Student: The target is a putative component of a toxin-antitoxin plasmid stabilization module from Micromonosporaceae.

Its sequence is: MRKEILKSRLTKAEAAKVQAIMDRVAEGRTRPGDVKPLRDGVLEVRIRVGDRRLRLAFAEGTDSLVLLALHFFQKQQQNESRHVEVAVDRFRDWKSRHGG

The starting minibinder is: MSEKEAISLIEKKAEEAVKEMEKIHEDFLKKKKIDEKSLKKMEKKSKKVYNNFDNQVHDILKSFSPSGKVPRSVFAALIKQLFRVFLVMQMKPQ

Predicted complex (target, then binder):
């Protein structure tokens, strides 16, 4: 298998670290720096794994909980705004259907 | 639909998505030429599986709670399974 082509993919150890952080978020046990507000009620999980900077966006509703499964992005600066736009669009859609 | 049924269905759909992704990864590893083009093709297939799972989960939530209010247990199951499938999508093929 050619390692160089797969370099952008997550290792087992990296996935376990991301899962551990998301388990804390799911259980409401966030630590300082786990979650950062973006805009329009969208939150971002920030994860540093090796030389990677990983970001996952999600939202929590005031009357309910909404998960916006968003783009897992290694090179955040090239795609960060598109990632955020997808999250915001999904949250707006959810609010229009569930919040009135 | 009950809380138990919603959690069980989310977990079932997640397991189906993981199995589909594992098959996609297995097919990718069988190729004689593993290159950037074949990796992108595998990633596109996996993204389709993820998007389908994501839609199924949102449909389950809508059926479970039209008002949008969910117990913490359902929310936790949702987050854990959605990110589990997301992480499988992004992991190195075995």
């Amino acid at each position: 298998m050619r390692k160089e082509i797969l370099k952008s993919r997550l290792t087992k150890a990296e996935a376990a670290k991301v899962q551990a952080i998301m388990d804390r978020v799911a259980e409401g046990r966030t630590r300082p720096g786990d979650v950062k507000p973006l805009r329009d009620g969208v939150l971002e999980v920030r994860i540093r794994v090796g030389d990677r900077r990983l970001r996952l966006a999600f939202a929590e509703g005031t009357d309910s909980l909404v998960l916006l499964a968003l783009h897992f992005f290694q090179k955040q600066q090239q795609n960060e705004s598109r990632h955020v736009e997808v999250a915001v669009d999904r949250f707006r859609d959810w609010k229009s259907r569930h919040g009135g | 639909m009950s809380e138990k049924e919603a959690i069980s269905l989310i977990e079932k759909k997640a397991e189906e998505a993981v199995k589909e992704m594992e098959k996609i990864h297995e097919d990718f590893l069988k190729k004689k030429k593993i290159d950037e083009k074949s990796l992108k093709k595998m990633e596109k297939k996996s993204k389709k599986v993820y998007n389908n799972f994501d839609n199924q989960v949102h449909d389950i939530l809508k059926s479970f709670s039209p008002s949008g209010k969910v117990p913490r247990s359902v929310f936790a199951a949702l987050i854990k399974q959605l990110f589990r499938v997301f992480l499988v999508m992004q992991m190195k093929p075995q």

How does it sit?

Tutor: Mainly along its third helix. Binder L78, I79, L82 and F83 gather around target L67, and binder K80 forms a salt bridge with target E27. The binder's tail makes backbone hydrogen bonds with target R9 and L10, while binder F28 and L39 cover target L6. Every structure and outcome here reflects a computed prediction, not a laboratory measurement.

Student: Binder A76, in helix 3, grazes target A26. What's the likely effect of A76→K?

Tutor: Likely no real change in predicted binding. The lysine forms a salt bridge with target E27, but the pose shifts and binder F75 leaves target L65, perhaps cancelling the benefit. The start remains the working design.

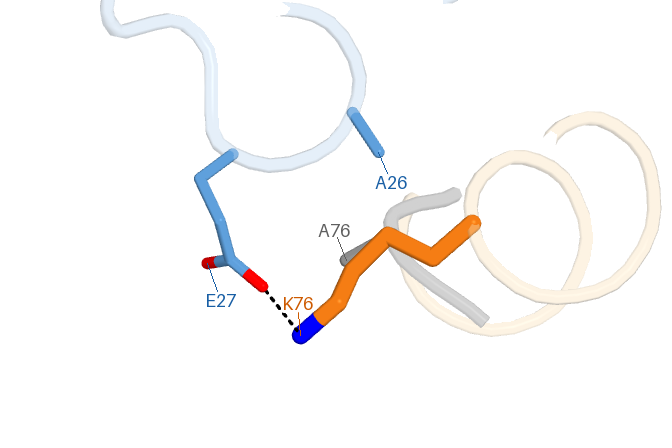
A76→K beside target A26 and E27, with the old side chain gray, the new one orange and target residues blue. Only one of the repeated predictions is pictured each time, with dashes for its possible hydrogen bonds; some don't hold up in repeat predictions, and the text doesn't count them.

Student: Binder Q90 ends helix 3, touching target L10 and F72. Does Q90→T tend to improve or spoil binding?

Tutor: It is predicted to do neither. Threonine loses target F72 but keeps the backbone bond to L10, which may matter more.

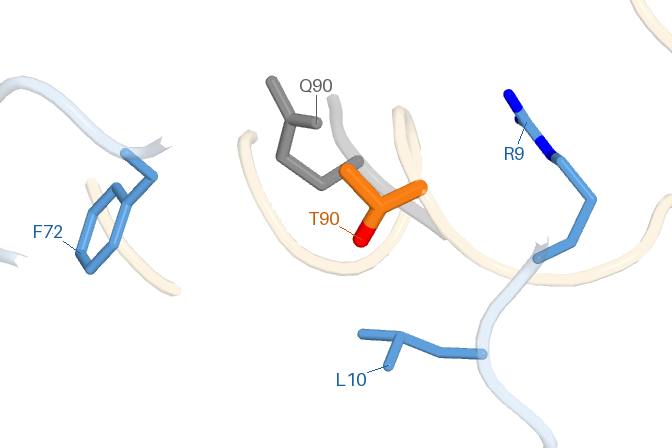
Q90→T near target R9, L10 and F72.

Student: Binder Y50, in helix 2, brushes target L70, and loop residue G68 brushes target L65. Is Y50→R/G68→Q an improvement or a regression?

Tutor: A large predicted regression, with no reliable pose. Losing an aromatic ring or a flexible glycine could disturb the fold, but neither change is tested alone.

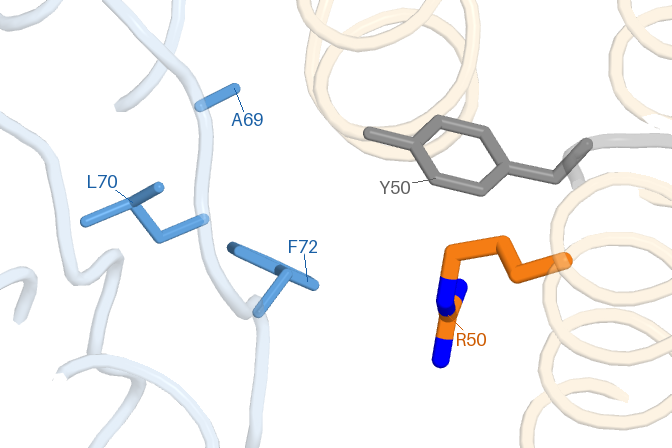
Y50→R near target A69, L70 and F72.

Student: Binder K62, in helix 2, has no lasting target contact. What should K62→H do?

Tutor: Likely nothing much to modelled binding. Histidine only skims target H98, apparently too lightly to count.

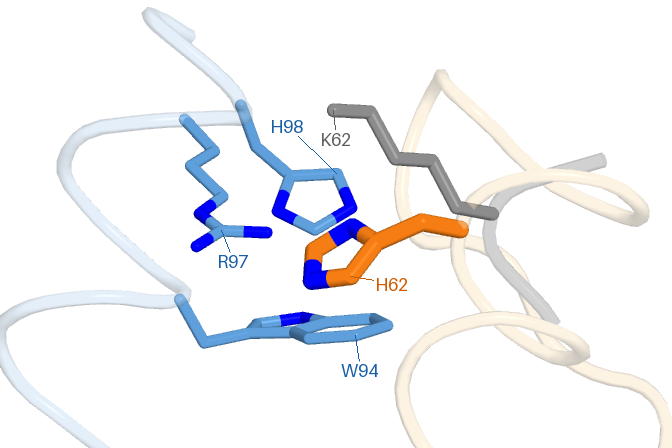
K62→H near target W94, R97 and H98.

Student: Does K62→L, replacing the same free lysine, help or hurt?

Tutor: Neither, in the prediction. Leucine rests against target H98, and binder L82 gains target L68, so extra contact alone seems insufficient.

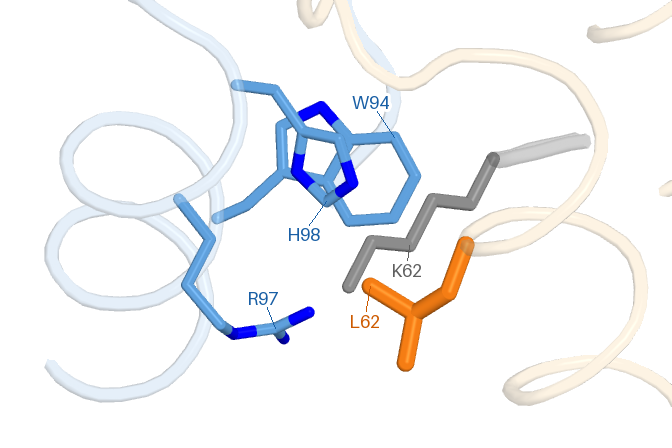
K62→L near target W94, R97 and H98.

Student: Binder D35, in a loop, lightly touches target I5. Is D35→L a step forward or back?

Tutor: A predicted step back, leaving the pose uncertain. Leucine looks a natural partner for isoleucine, but the loop may need its small, polar aspartate.

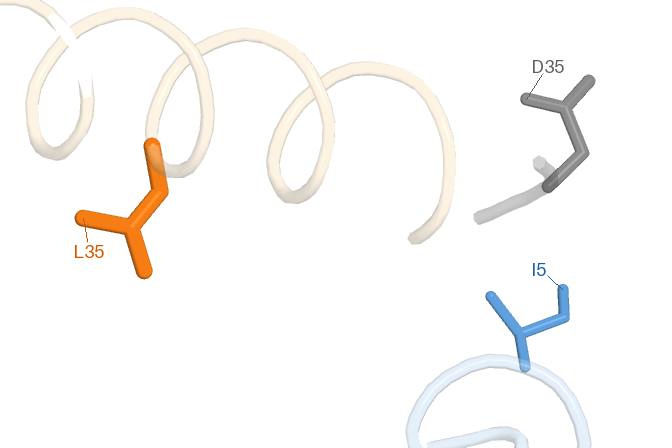
D35→L laid onto the earlier pose, near target I5.

Student: Binder R84, in helix 3, grazes target Q19. What's the likely effect of R84→V?

Tutor: Little change is expected. Valine makes no steady contact, and the pose shifts. Binder N55 and H58 reach target R90, possibly offsetting contacts lost at target V18, L56 and L65.

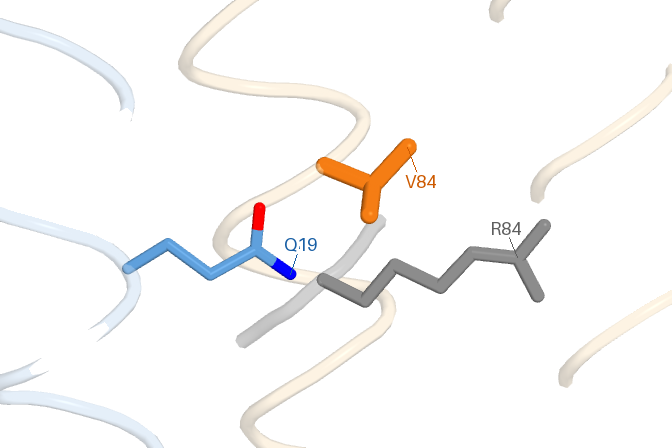
R84→V near target Q19.

Student: Binder R72, in helix 3, skims target V25, A26, G28 and L65. Tail residue K92 lies against target L6 and R9 and bonds to L10's backbone. Does R72→K/K92→P improve or spoil binding?

Tutor: It seems to do neither, as modelled. The new lysine has no steady partner, and proline keeps the packing but, lacking an amide hydrogen, loses the bond. The shifted pose gains hydrogen bonds to target F72 and R90, which may compensate.

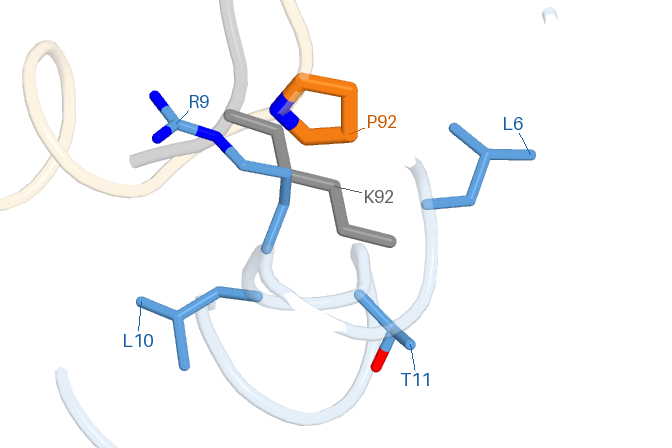
K92→P near target L6, R9, L10 and T11.

Student: Binder V70, in the loop before helix 3, brushes target S64 and L65. Is V70→N an improvement or a regression?

Tutor: A large computed regression, with no dependable pose. Such faint contacts don't explain it; perhaps valine helps position the loop.

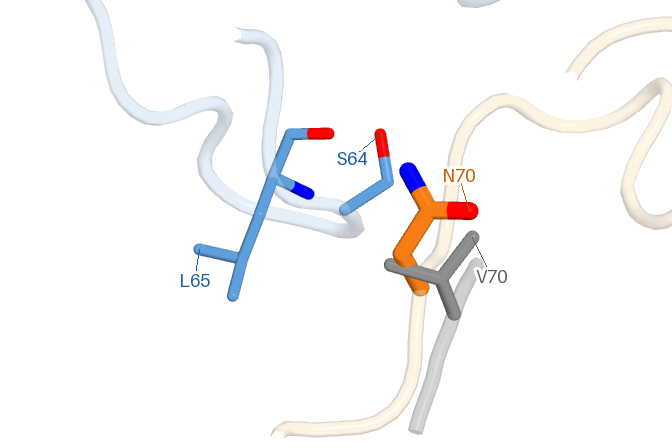
V70→N laid onto the earlier pose, near target S64 and L65.

Student: Back to binder K92, alongside target L6, R9 and L10. What should K92→M do?

Tutor: Likely leave predicted binding about level. Methionine preserves the packing and backbone bond, suggesting the charge is dispensable.

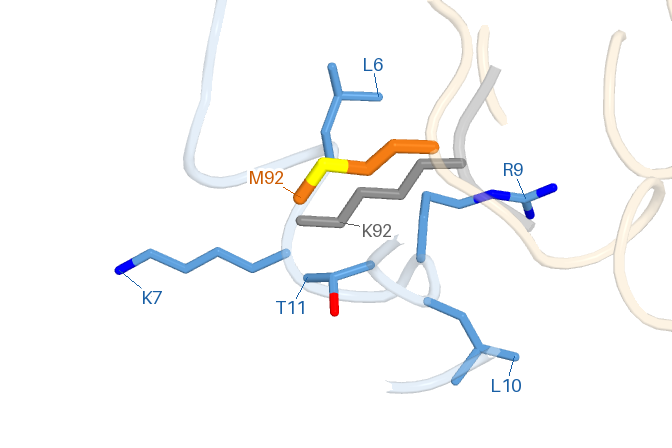
K92→M near target L6, R9 and L10.

Student: And where binder D35 grazes target I5, does D35→F help or hurt?

Tutor: It is predicted to hurt, and no clear pose emerges. Both hydrophobic replacements fare worse, supporting a structural role for aspartate.

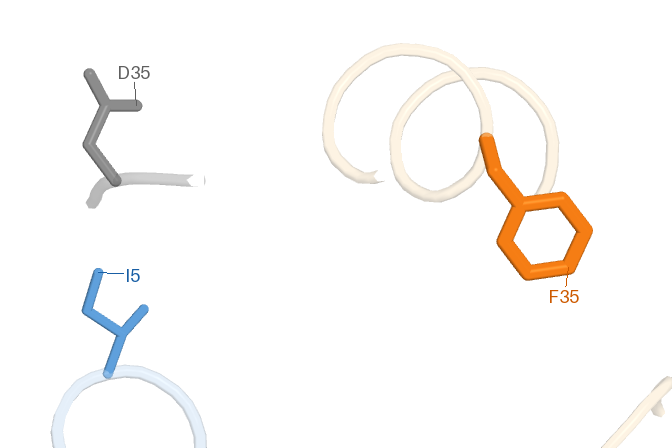
D35→F laid onto the earlier pose, near target I5.

Student: Binder L82, in helix 3, rests on target L67. Is L82→R an improvement or a regression?

Tutor: A large predicted improvement, and it becomes the working design. Arginine lies against target V66, while binder F83 gains target F58 and binder F86 gains target A69. Its long chain and polar tip may suit this strand, letting neighboring residues settle better.

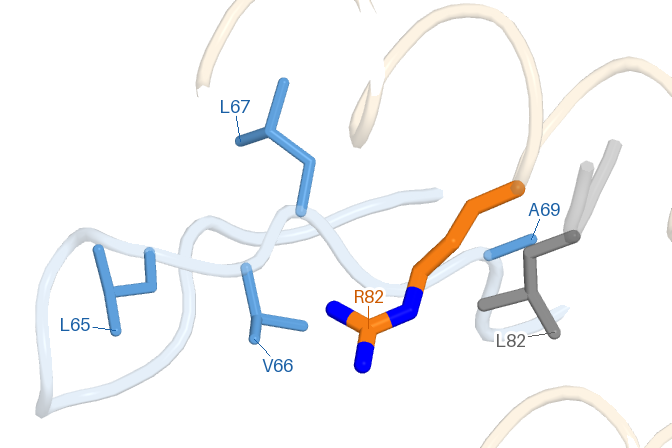
L82→R near target L65, V66, L67 and A69.

Student: Binder R84 now has a backbone hydrogen bond with target Q19. What's the likely effect of R84→N?

Tutor: A large loss in predicted binding. Asparagine hardly reaches target Q19, the pose shifts, and binder A76 and K80 lose packing on that target helix. Asparagine may destabilize the binder's helix, though valine, also a modest helix former, is tolerated in the starting design, so context probably matters.

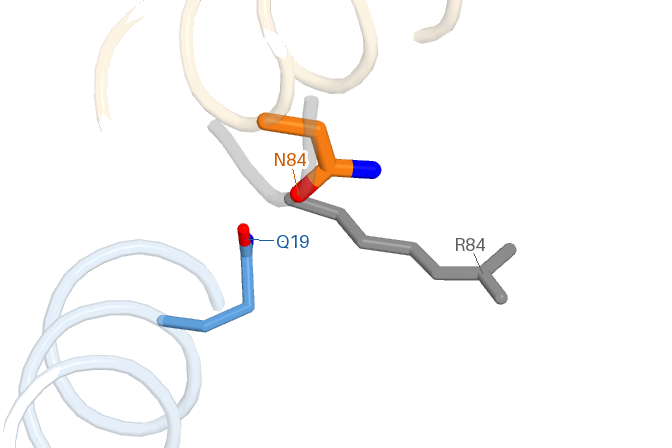
R84→N near target Q19.

Student: In helix 3, binder L78 touches target L65, and binder F86 touches target L56 and A69. Does L78→V/F86→S improve or spoil binding?

Tutor: It tends to spoil modelled binding. Both smaller residues keep only glancing contacts, probably leaving the target's hydrophobic strands poorly covered. Their effects can't be separated.

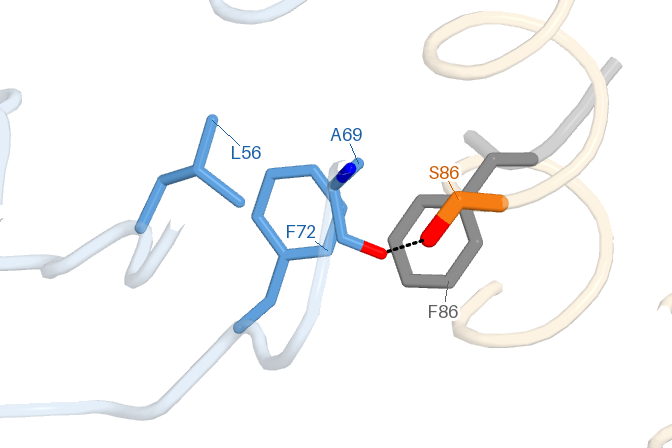
F86→S near target L56, A69 and F72.

Student: Binder K92 now touches target R9 and T11, still bonding to L10. Is K92→A better or worse?

Tutor: Neither; it is predicted to perform on par. Alanine loses the packing but retains the backbone bond, so this side chain appears to contribute little.

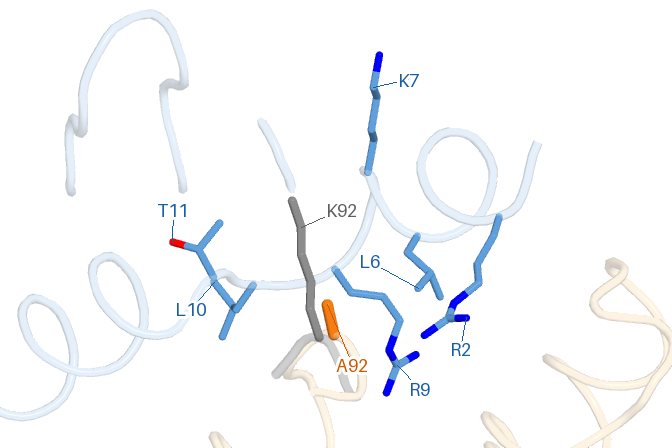
K92→A near target R9, L10 and T11.

Student: Binder Q90 touches target L10 and bonds to its backbone. What should Q90→M do?

Tutor: No real change is expected. Methionine adds target F72 and, like threonine, keeps the bond. That extra contact seems optional.

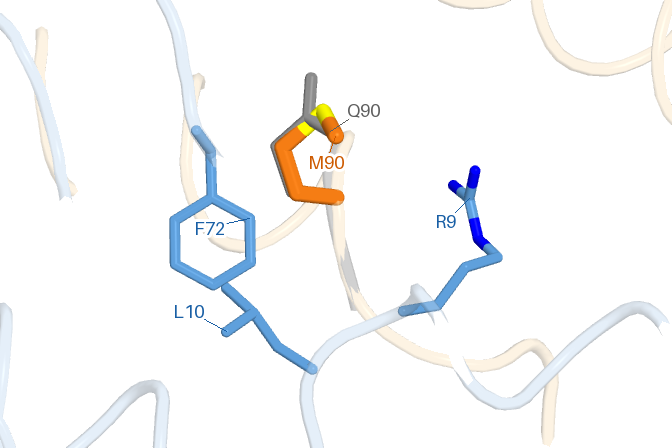
Q90→M near target R9, L10 and F72.

Student: In helix 3, binder F75 rests on target L65, and binder F83 contacts target M22, L56, F58, L67 and A69. Does F75→R/F83→A help or hurt?

Tutor: It helps predicted binding, and both changes join the working design. Arginine forms a salt bridge with target E60, while alanine keeps only target M22. Binder L61, L78 and F86 gain target D63, S64 and L70, respectively. Charge pairing and reduced bulk may reseat the helix, but neither change earns the credit alone.

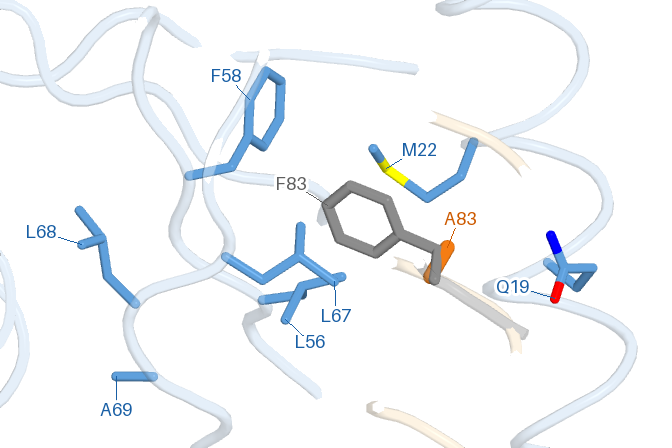
F83→A near target M22, L56, F58, L67 and A69.

Student: Binder D35 still grazes target I5, and binder L87, in helix 3, nestles against target L10, V18 and Q19. Is D35→L/L87→R an improvement or a regression?

Tutor: A large predicted regression, without a trustworthy pose. Burying a charge in that largely hydrophobic patch is plausibly costly, but D35→L is unfavorable alone in the starting design and may share the blame.

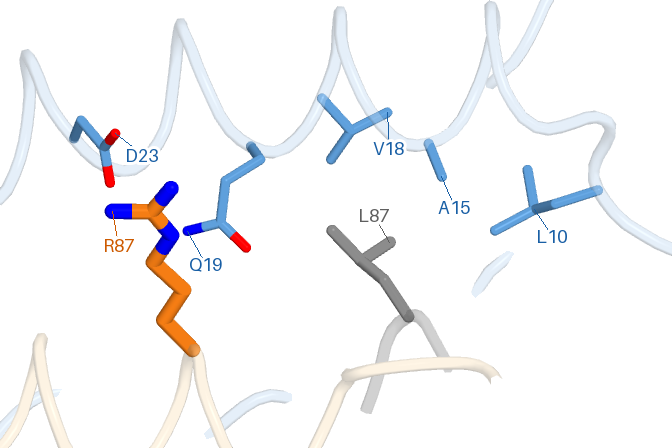
L87→R laid onto the earlier pose, near target L10, A15, V18 and Q19.

Student: Binder H58, in helix 2, skims target D63 and H98, and binder R75 pairs with target E60. What's the likely effect of H58→F/R75→G?

Tutor: Likely a loss in computed binding. Phenylalanine meets target W94, but the salt bridge disappears and the pose shifts. Glycine may also loosen helix 3, though this variant doesn't isolate either change.

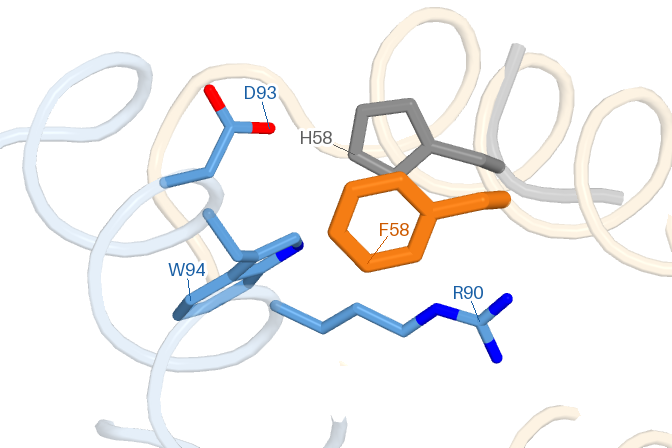
H58→F near target R90, D93 and W94, with the old binder laid onto the new pose.

Student: Which design comes out best overall?

Tutor: The one carrying F75→R/L82→R/F83→A. It is predicted to bind far better than the start, with a confidently modelled interface in which binder R82 hydrogen-bonds to the backbone of target L65.

Its sequence is: MSEKEAISLIEKKAEEAVKEMEKIHEDFLKKKKIDEKSLKKMEKKSKKVYNNFDNQVHDILKSFSPSGKVPRSVRAALIKQRARVFLVMQMKPQ

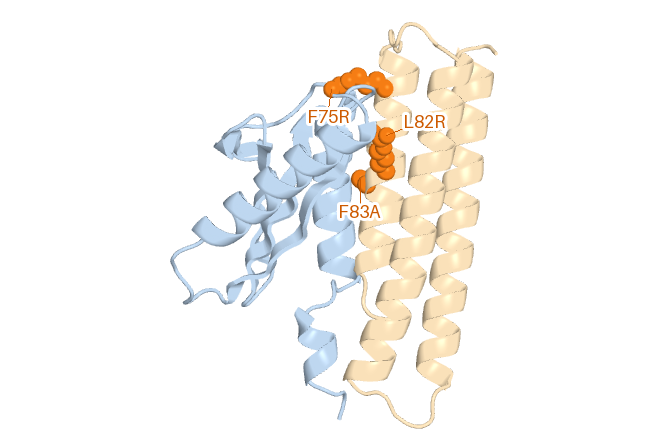
The final complex, with the target pale blue, the binder pale orange and side chains that differ from the start as orange spheres.

Student: So what does this target want from a binder?

Tutor: The predictions favor a helix combining polar anchors with hydrophobic packing. Arginine at binder position 82, beside target L65 and V66, has the clearest support. Arginine at 75, facing target E60, is favored together with a small alanine at 83. Hydrophobic binder residues L78, I79, F86 and L87 supply packing, while binder K80 and E43 pair with target E27 and R9. The tail holds target R9 and L10 through backbone bonds, and binder positions 90 and 92 accept varied side chains.

On the binder, the predictions argue against hydrophobic replacements for D35 and asparagine at 70 or 84. Less certainly, since these come from paired changes, they also disfavor shrinking L78 and F86, charging position 87, placing glycine at 75, or replacing Y50 and G68.